Client: The target is a DUF6877 domain-containing protein from Lactobacillales: MQIQERISEAASHIPGNIALVVLTDVDKRISDWKASGGKDEDSYMEQQARYVEHVADVFKQKHSN

The starting nanobody, numbered sequentially, is: QVQLQESGGGLVQAGGSLRLSCAASGTSFVLLSAGWYRQAPGKERELVAGITSGGSTNYADSVKGRFTISRDNAKNTVYLQMNSLKPEDTAVYYCAVRVVRFGGKVGFYYYWGQGTQVTVSS

A model of the two together, with the target as the first chain:
């Protein structure tokens, strides 16, 4: 699965107002990374996908009290 | 669905200036980051300038000090001011944007313009 597809899939599990904030932050991180010489194939791109997936996991799980 | 409308290209003499515009239109989206890319005949497409949603900018070394990227968030429009143009700036220039769509499936989406020709003669 492409990095962009992973990010979009994860975001579909996040409430829309939070997903907008998270994806805006990811966009800034990726843009700043590339501006400083970063490459699309670097592990940093994988880290962004994992970040969004971690946020999504918080909202996927519901815990009974 | 987001459409991009590029404008401002054309023929200009070396040392001249052009201003490219890229207007994003559509429903239920927020414009995040944008960039201008160019492709000369026989060459690979290269990033010229980028701008983040927060306004941070980056430039290719070949255009630093001559080109300025900017944005008008109220109009969903990105600009490239090109000064001190040289014949080697001749290329098709493409606007590319990243958006978040919140109508339909929420997520990142990328759109490219159709390209606008810039020709610099000496």
């Amino acid at each position: 699965m492409q990095i962009q597809e992973r990010i979009s899939e994860a975001a579909s599990h996040i409430p829309g107002n939070i997903a907008l904030v998270v994806l805006t932050d990811v966009d800034k991180r990726i843009s700043d990374w590339k501006a400083s010489g970063g490459k699309d194939e670097d592990s940093y791109m994988e880290q962004q996908a994992r970040y969004v997936e971690h946020v999504a996991d918080v909202f996927k799980q519901k815990h009974s009290n | 669905q987001v459409q991009l409308q590029e404008s401002g290209g054309g023929l200009v003499q070396a040392g001249g200036s052009l201003r490219l515009s890229c207007a994003a239109s559509g429903t239920s989206f927020v414009l995040l980051s944008a960039g201008w890319y160019r492709q000369a005949p026989g060459k690979e497409r290269e990033l010229v300038a980028g701008i983040t949603s927060g306004g941070s900018t980056n430039y290719a070394d070949s255009v630093k000090g001559r080109f300025t990227i900017s944005r008008d968030n109220a109009k969903n429009t990105v600009y490239l001011q090109m000064n001190s143009l040289k014949p080697e700036d001749t290329a098709v220039y493409y606007c590319a944007v990243r958006v978040v769509r919140f109508g339909g499936k929420v997520g990142f989406y990328y759109y490219w313009g159709q390209g606008t020709q810039v020709t610099v003669s000496s």

Consultant: All structures and binding effects here are computed rather than measured, and may be mistaken.

Client: Take Ser33Ala + Ser53Arg + Tyr109Leu in the nanobody's CDR1, CDR2 and CDR3. Is predicted binding preserved?

Consultant: The start has no reliable pose, so the old contacts are unknown. No, predicted binding is reduced. This mutant finds no convincing pose either, leaving the drop unexplained.

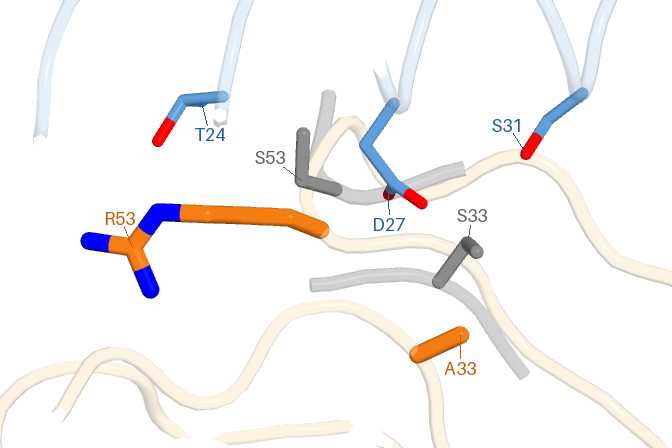
Ser53Arg and Ser33Ala near target Thr24, Asp27 and Ser31, with old side chains gray, new ones orange and target residues blue. Throughout, dashed lines are the polar contacts of just the one model drawn; some don't hold up in repeat predictions, and the text doesn't count them.

Client: Does Tyr109Leu alone, again without known contacts, retain less predicted affinity than the start?

Consultant: Yes, it retains less. Its placement stays uncertain, so I can't say why. The start remains the running best.

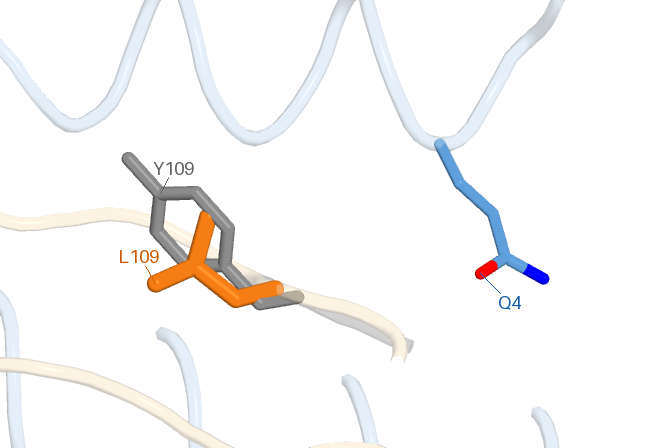
Tyr109Leu near target Gln4.

Client: Up, down or flat for Val30Pro + Phe108Tyr, in CDR1 and CDR3?

Consultant: Neither old residue has established contacts. Predicted binding goes far up, making this the running best. Tyr108 lies against target Gln4, Ile7, Ser8, Leu23 and Asp27, makes backbone hydrogen bonds with Gln4 and Ser8, and hydrogen-bonds to Asp27. Pro30 makes no lasting contact, so the new hydroxyl is the likelier cause, though this pair doesn't isolate it.

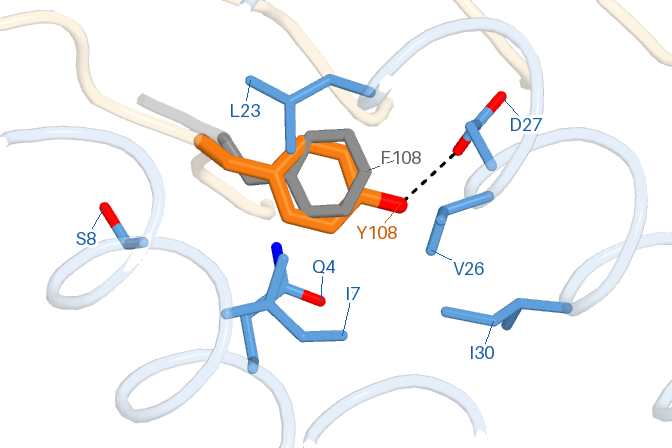
Phe108Tyr among target Gln4, Ile7, Ser8, Leu23 and Asp27.

Client: CDR3's Phe102 rests on target Gly16 and Leu20. Does Phe102Leu preserve binding?

Consultant: It's predicted to be preserved and improved, and we carry it forward. Leucine keeps the same partners and may fit the shallow surface beside glycine better than a rigid ring.

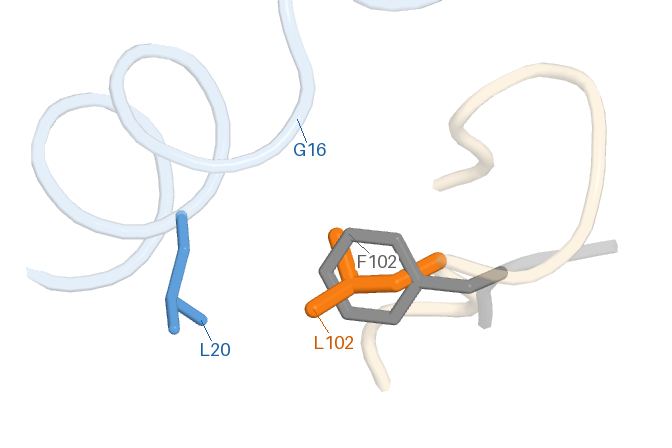
Phe102Leu beside target Gly16 and Leu20.

Client: CDR3's Arg98 leans on target Asp27, near the like-charged Lys34. Does Arg98Asn retain less affinity than the running best?

Consultant: Yes, far less in the prediction. Asn98 hydrogen-bonds to target Gln4 instead. Binder Thr52 settles against target Ser31, but binder Lys105 and Tyr108 lose their packing on target Ser12 and Ser8. Arginine's reach and charge beside Asp27 probably outweigh any repulsion from Lys34.

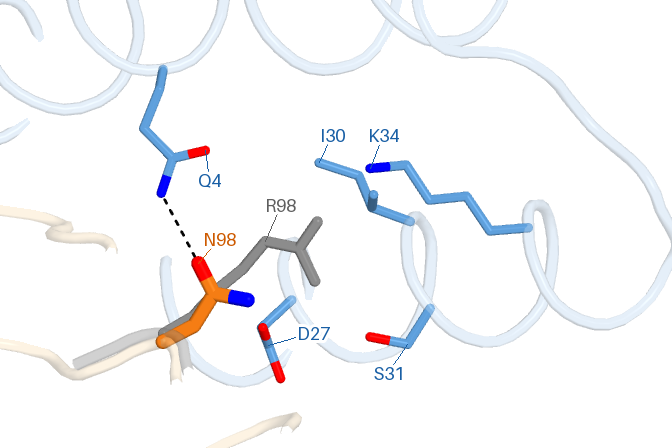
Arg98Asn with target Gln4, Asp27 and Lys34.

Client: Up, down or flat for Thr52Asn + Arg98Asn + Tyr110Arg?

Consultant: Besides Arg98 at Asp27, this replaces CDR2's Thr52, which grazes target Ser31 and Asp32, and CDR3's Tyr110, which rests on target Gln4. Predicted binding goes down. Asn52 meets target Lys28 and hydrogen-bonds to Asp32, Asn98 bonds to Asp27, and Arg110 only brushes Gln4. Tyr108 again loses packing on target Ser8. Losing Arg98 is the likely cost, given its effect alone.

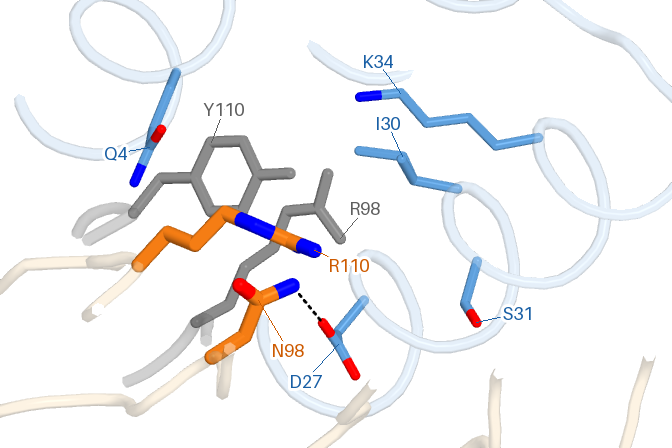
Arg98Asn and Tyr110Arg with target Gln4, Asp27 and Lys34.

Client: Is binding preserved in Leu32Ile + Leu102Phe + Tyr108Leu?

Consultant: CDR1's Leu32 touches target Asp27, Leu102 covers Gly16 and Leu20, and Tyr108 spans Gln4 to Asp27. No, predicted binding falls sharply, with no dependable pose. I suspect leucine can't replace Tyr108's ring and hydroxyl, but Phe102 is already the less favored choice, and Ile32 may contribute.

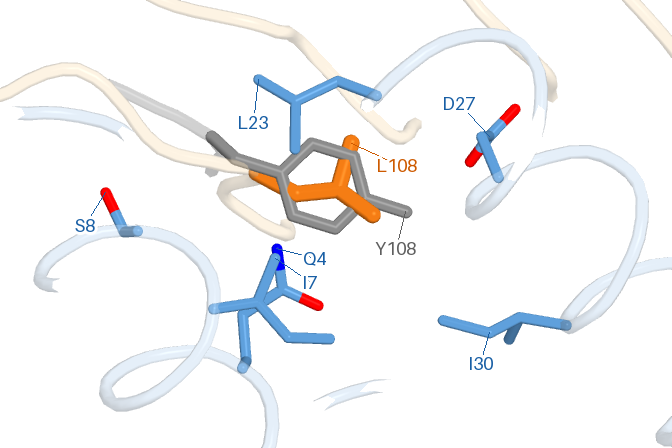
Tyr108Leu laid onto the earlier design's pose, with target Gln4, Ile7, Leu23 and Asp27.

Client: Does Thr52Asn alone, at that light contact with target Ser31 and Asp32, retain less affinity?

Consultant: No, about the same is predicted, so Thr52 stays. Asn52 hydrogen-bonds to Asp32 and binder Phe29 reaches target Leu20, while binder Leu102 leaves target Gly16. These may cancel, and an exposed hydrogen bond often gains little over bonding to water.

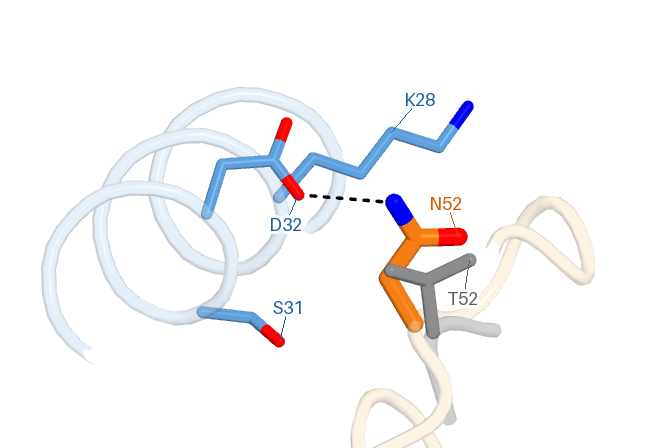
Thr52Asn near target Lys28, Ser31 and Asp32.

Client: Up, down or flat for Leu32Met + Ser33Phe in CDR1?

Consultant: Leu32 touches target Asp27, while Ser33 hydrogen-bonds to Asp27 and Ser31, with a backbone bond to Asp27 too. Predicted binding goes far down, and the pose becomes uncertain. Phenylalanine lacks serine's hydroxyl and probably crowds this polar spot, though methionine may share the blame.

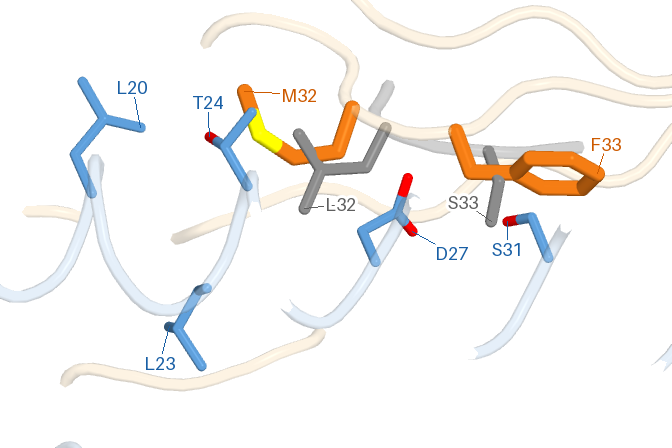
Leu32Met and Ser33Phe near target Thr24, Asp27 and Ser31.

Client: Is binding preserved in Pro30Val + Tyr109Leu + Tyr110Arg?

Consultant: Pro30 has no stable partner, Tyr109 skims target Gln4 and Ser8, and Tyr110 rests on Gln4. Predicted binding is preserved and improved, giving a new running best. Val30 packs against target Leu20, while Leu109 and Arg110 make only glancing contact. Binder Arg98 gains a salt bridge with target Asp27 and a hydrogen bond to Ser31. Those gains could explain it, but no single substitution can take the credit. Notably, Leu109 is now accepted despite faring worse in the starting design.

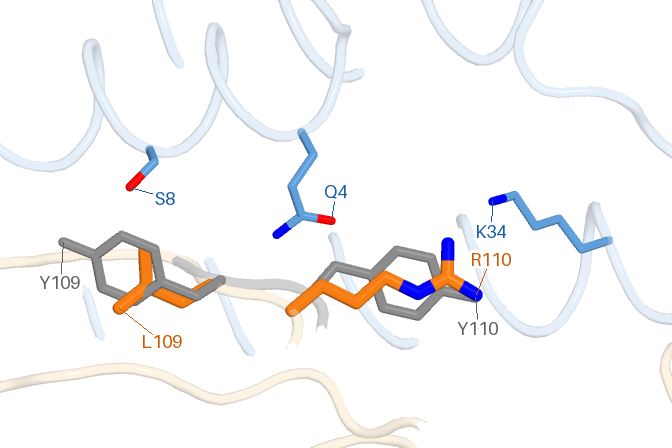
Tyr109Leu and Tyr110Arg with target Gln4, Ser8 and Lys34.

Client: Ser33 bonds to target Asp27, and Arg110 brushes Gln4. Does Ser33Thr + Arg110Tyr retain less affinity?

Consultant: No, predicted affinity is about level, and the running best stands. Thr33 keeps the Asp27 bonds and also touches and bonds to target Ser31, while Tyr110 settles on Gln4. Threonine presumably works because it remains small and keeps a hydroxyl.

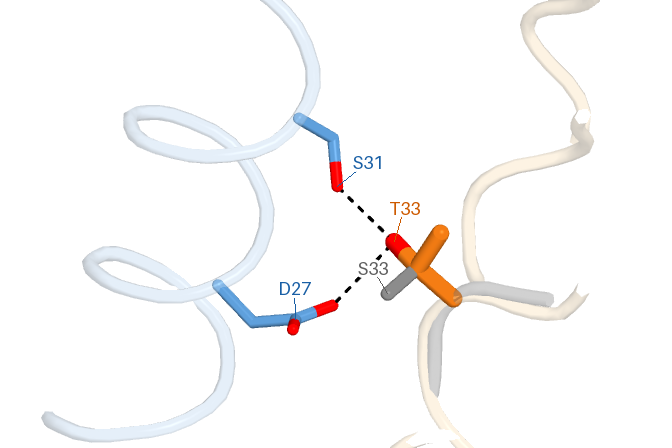
Ser33Thr beside target Asp27 and Ser31.

Client: Up, down or flat for Tyr108Met, given tyrosine's broad packing and hydrogen bond to target Asp27?

Consultant: Far down, as modelled. Met108 still contacts target Gln4, Ile7 and Leu23 and keeps the backbone bond with Ser8, but loses Asp27. Binder Arg98 swaps target Ser31 for Gln4, and binder Val106 leaves target Ala19. A new salt bridge from binder Lys105 to target Glu9 doesn't compensate. Hydrophobic bulk alone seems insufficient here.

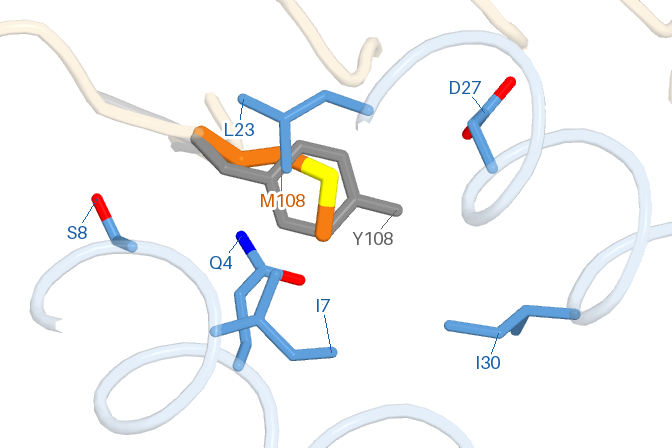
Tyr108Met among target Gln4, Ile7, Ser8, Leu23 and Asp27.

Client: Is binding preserved in Leu32Pro + Arg98Tyr + Arg110Tyr?

Consultant: Leu32 sits against target Thr24 and Asp27, Arg98 engages Asp27 and Ser31, and Arg110 skims Gln4. No, predicted binding is greatly reduced, with no trustworthy pose. Tyr110 has been tolerated, so I suspect the lost salt bridge, proline distorting CDR1, or both.

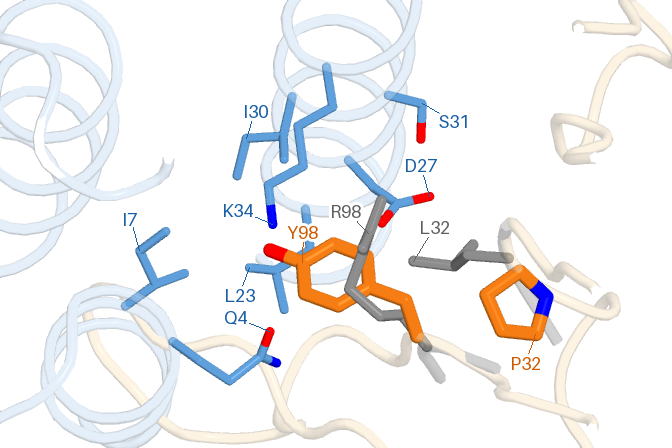
Arg98Tyr and Leu32Pro laid onto the earlier design's pose, with target Leu23, Asp27, Ser31 and Lys34.

Client: Does Val100Pro + Val106Tyr + Tyr108Phe, all in CDR3, retain less affinity?

Consultant: Val100 covers target Leu20 and Leu23, Val106 meets Ala11 and Ala19, and Tyr108 bonds to Asp27. Yes, far less is predicted, and no clear pose emerges. Proline could bend the loop, tyrosine could crowd the alanines, and phenylalanine lacks the hydroxyl. This mutant can't separate those effects.

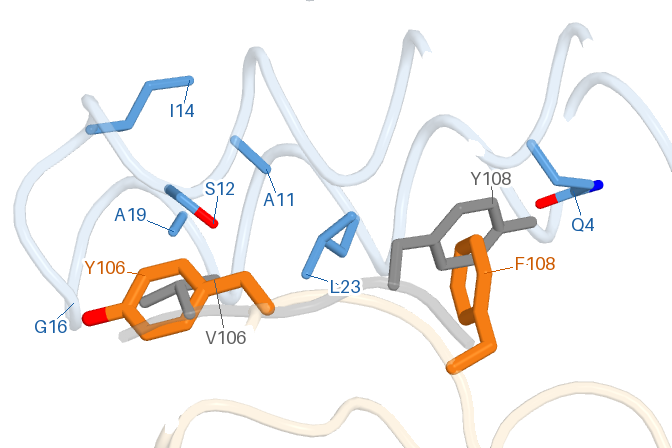
Val106Tyr and Tyr108Phe with target Gln4, Ala11, Ala19 and Leu23.

Client: Up, down or flat for Tyr108Phe + Arg110Tyr, changing the residues that bond to target Asp27 and graze Gln4?

Consultant: Predicted binding goes far down, again without a reliable pose. Since Tyr110 is tolerated alongside Thr33, the missing hydroxyl at 108 is the probable cause. That fits the earlier large gain when tyrosine arrives there.

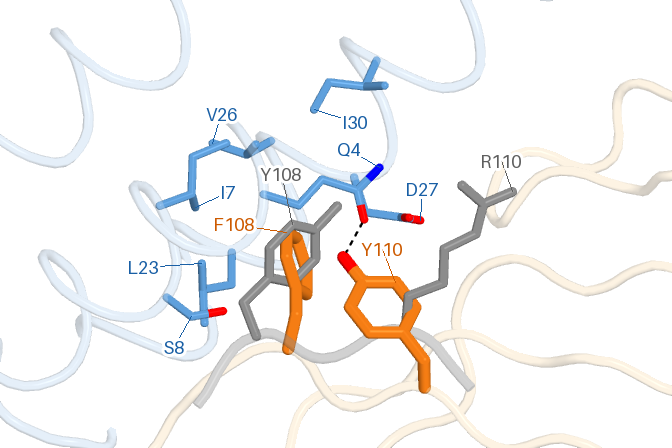
Tyr108Phe and Arg110Tyr with target Gln4, Ile7, Leu23 and Asp27.

Client: Is binding preserved in Asn58Lys + Leu102Val + Lys105Leu?

Consultant: CDR2's Asn58 touches target Ala35, Leu102 covers Gly16 and Leu20, and CDR3's Lys105 lies on Ser12. No, predicted binding drops steeply. Lys58 keeps Ala35, but Val102 has no consistent contact and Leu105 hardly reaches Ser12. The shorter side chains probably loosen CDR3's hold, though none is isolated.

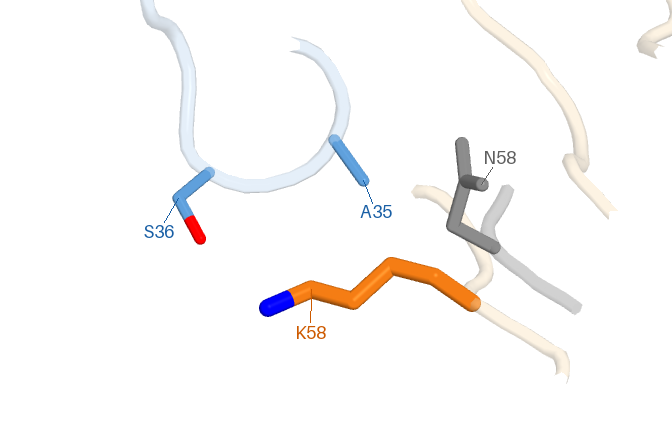
Asn58Lys near target Ala35 and Ser36.

Client: Which design is best overall?

Consultant: The one carrying Phe102Leu + Phe108Tyr + Tyr109Leu + Tyr110Arg, with Val30 restored. It has a confident modelled interface and far better predicted binding than the start: QVQLQESGGGLVQAGGSLRLSCAASGTSFVLLSAGWYRQAPGKERELVAGITSGGSTNYADSVKGRFTISRDNAKNTVYLQMNSLKPEDTAVYYCAVRVVRLGGKVGYLRYWGQGTQVTVSS

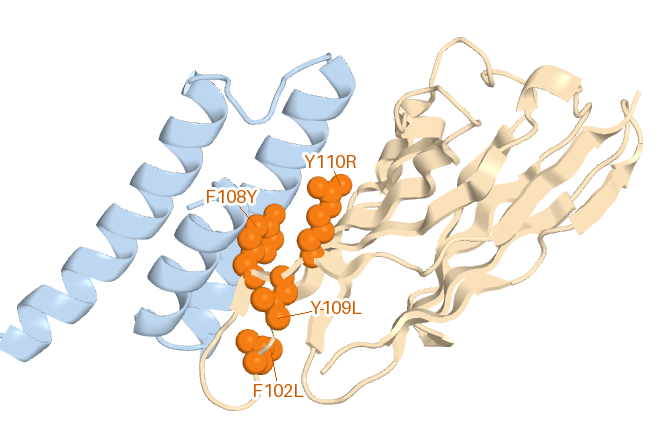
The final complex, target pale blue and binder pale orange, with side chains that differ from the start as orange spheres.

Client: What does this target want from a binder?

Consultant: The predictions favor polar partners around target Asp27: tyrosine at binder position 108, arginine at 98, and a small hydroxyl side chain, serine or threonine, at 33. Tyr108 appears central, combining that hydrogen bond with ring packing across target Gln4, Ile7, Ser8 and Leu23.

Nearby, they favor moderate aliphatic side chains on the target's helices: binder Val30, Val100 and Leu102 around target Leu20, Leu32 against Thr24, and Val106 against Ala11 and Ala19. Binder positions 52 and 110 look more forgiving.

They argue against removing Tyr108's hydroxyl, replacing Arg98, or returning to phenylalanine at 102. On evidence from combined substitutions only, they also disfavor bulk at 33 or 106, proline at 32 or 100, and shorter side chains at 102 and 105.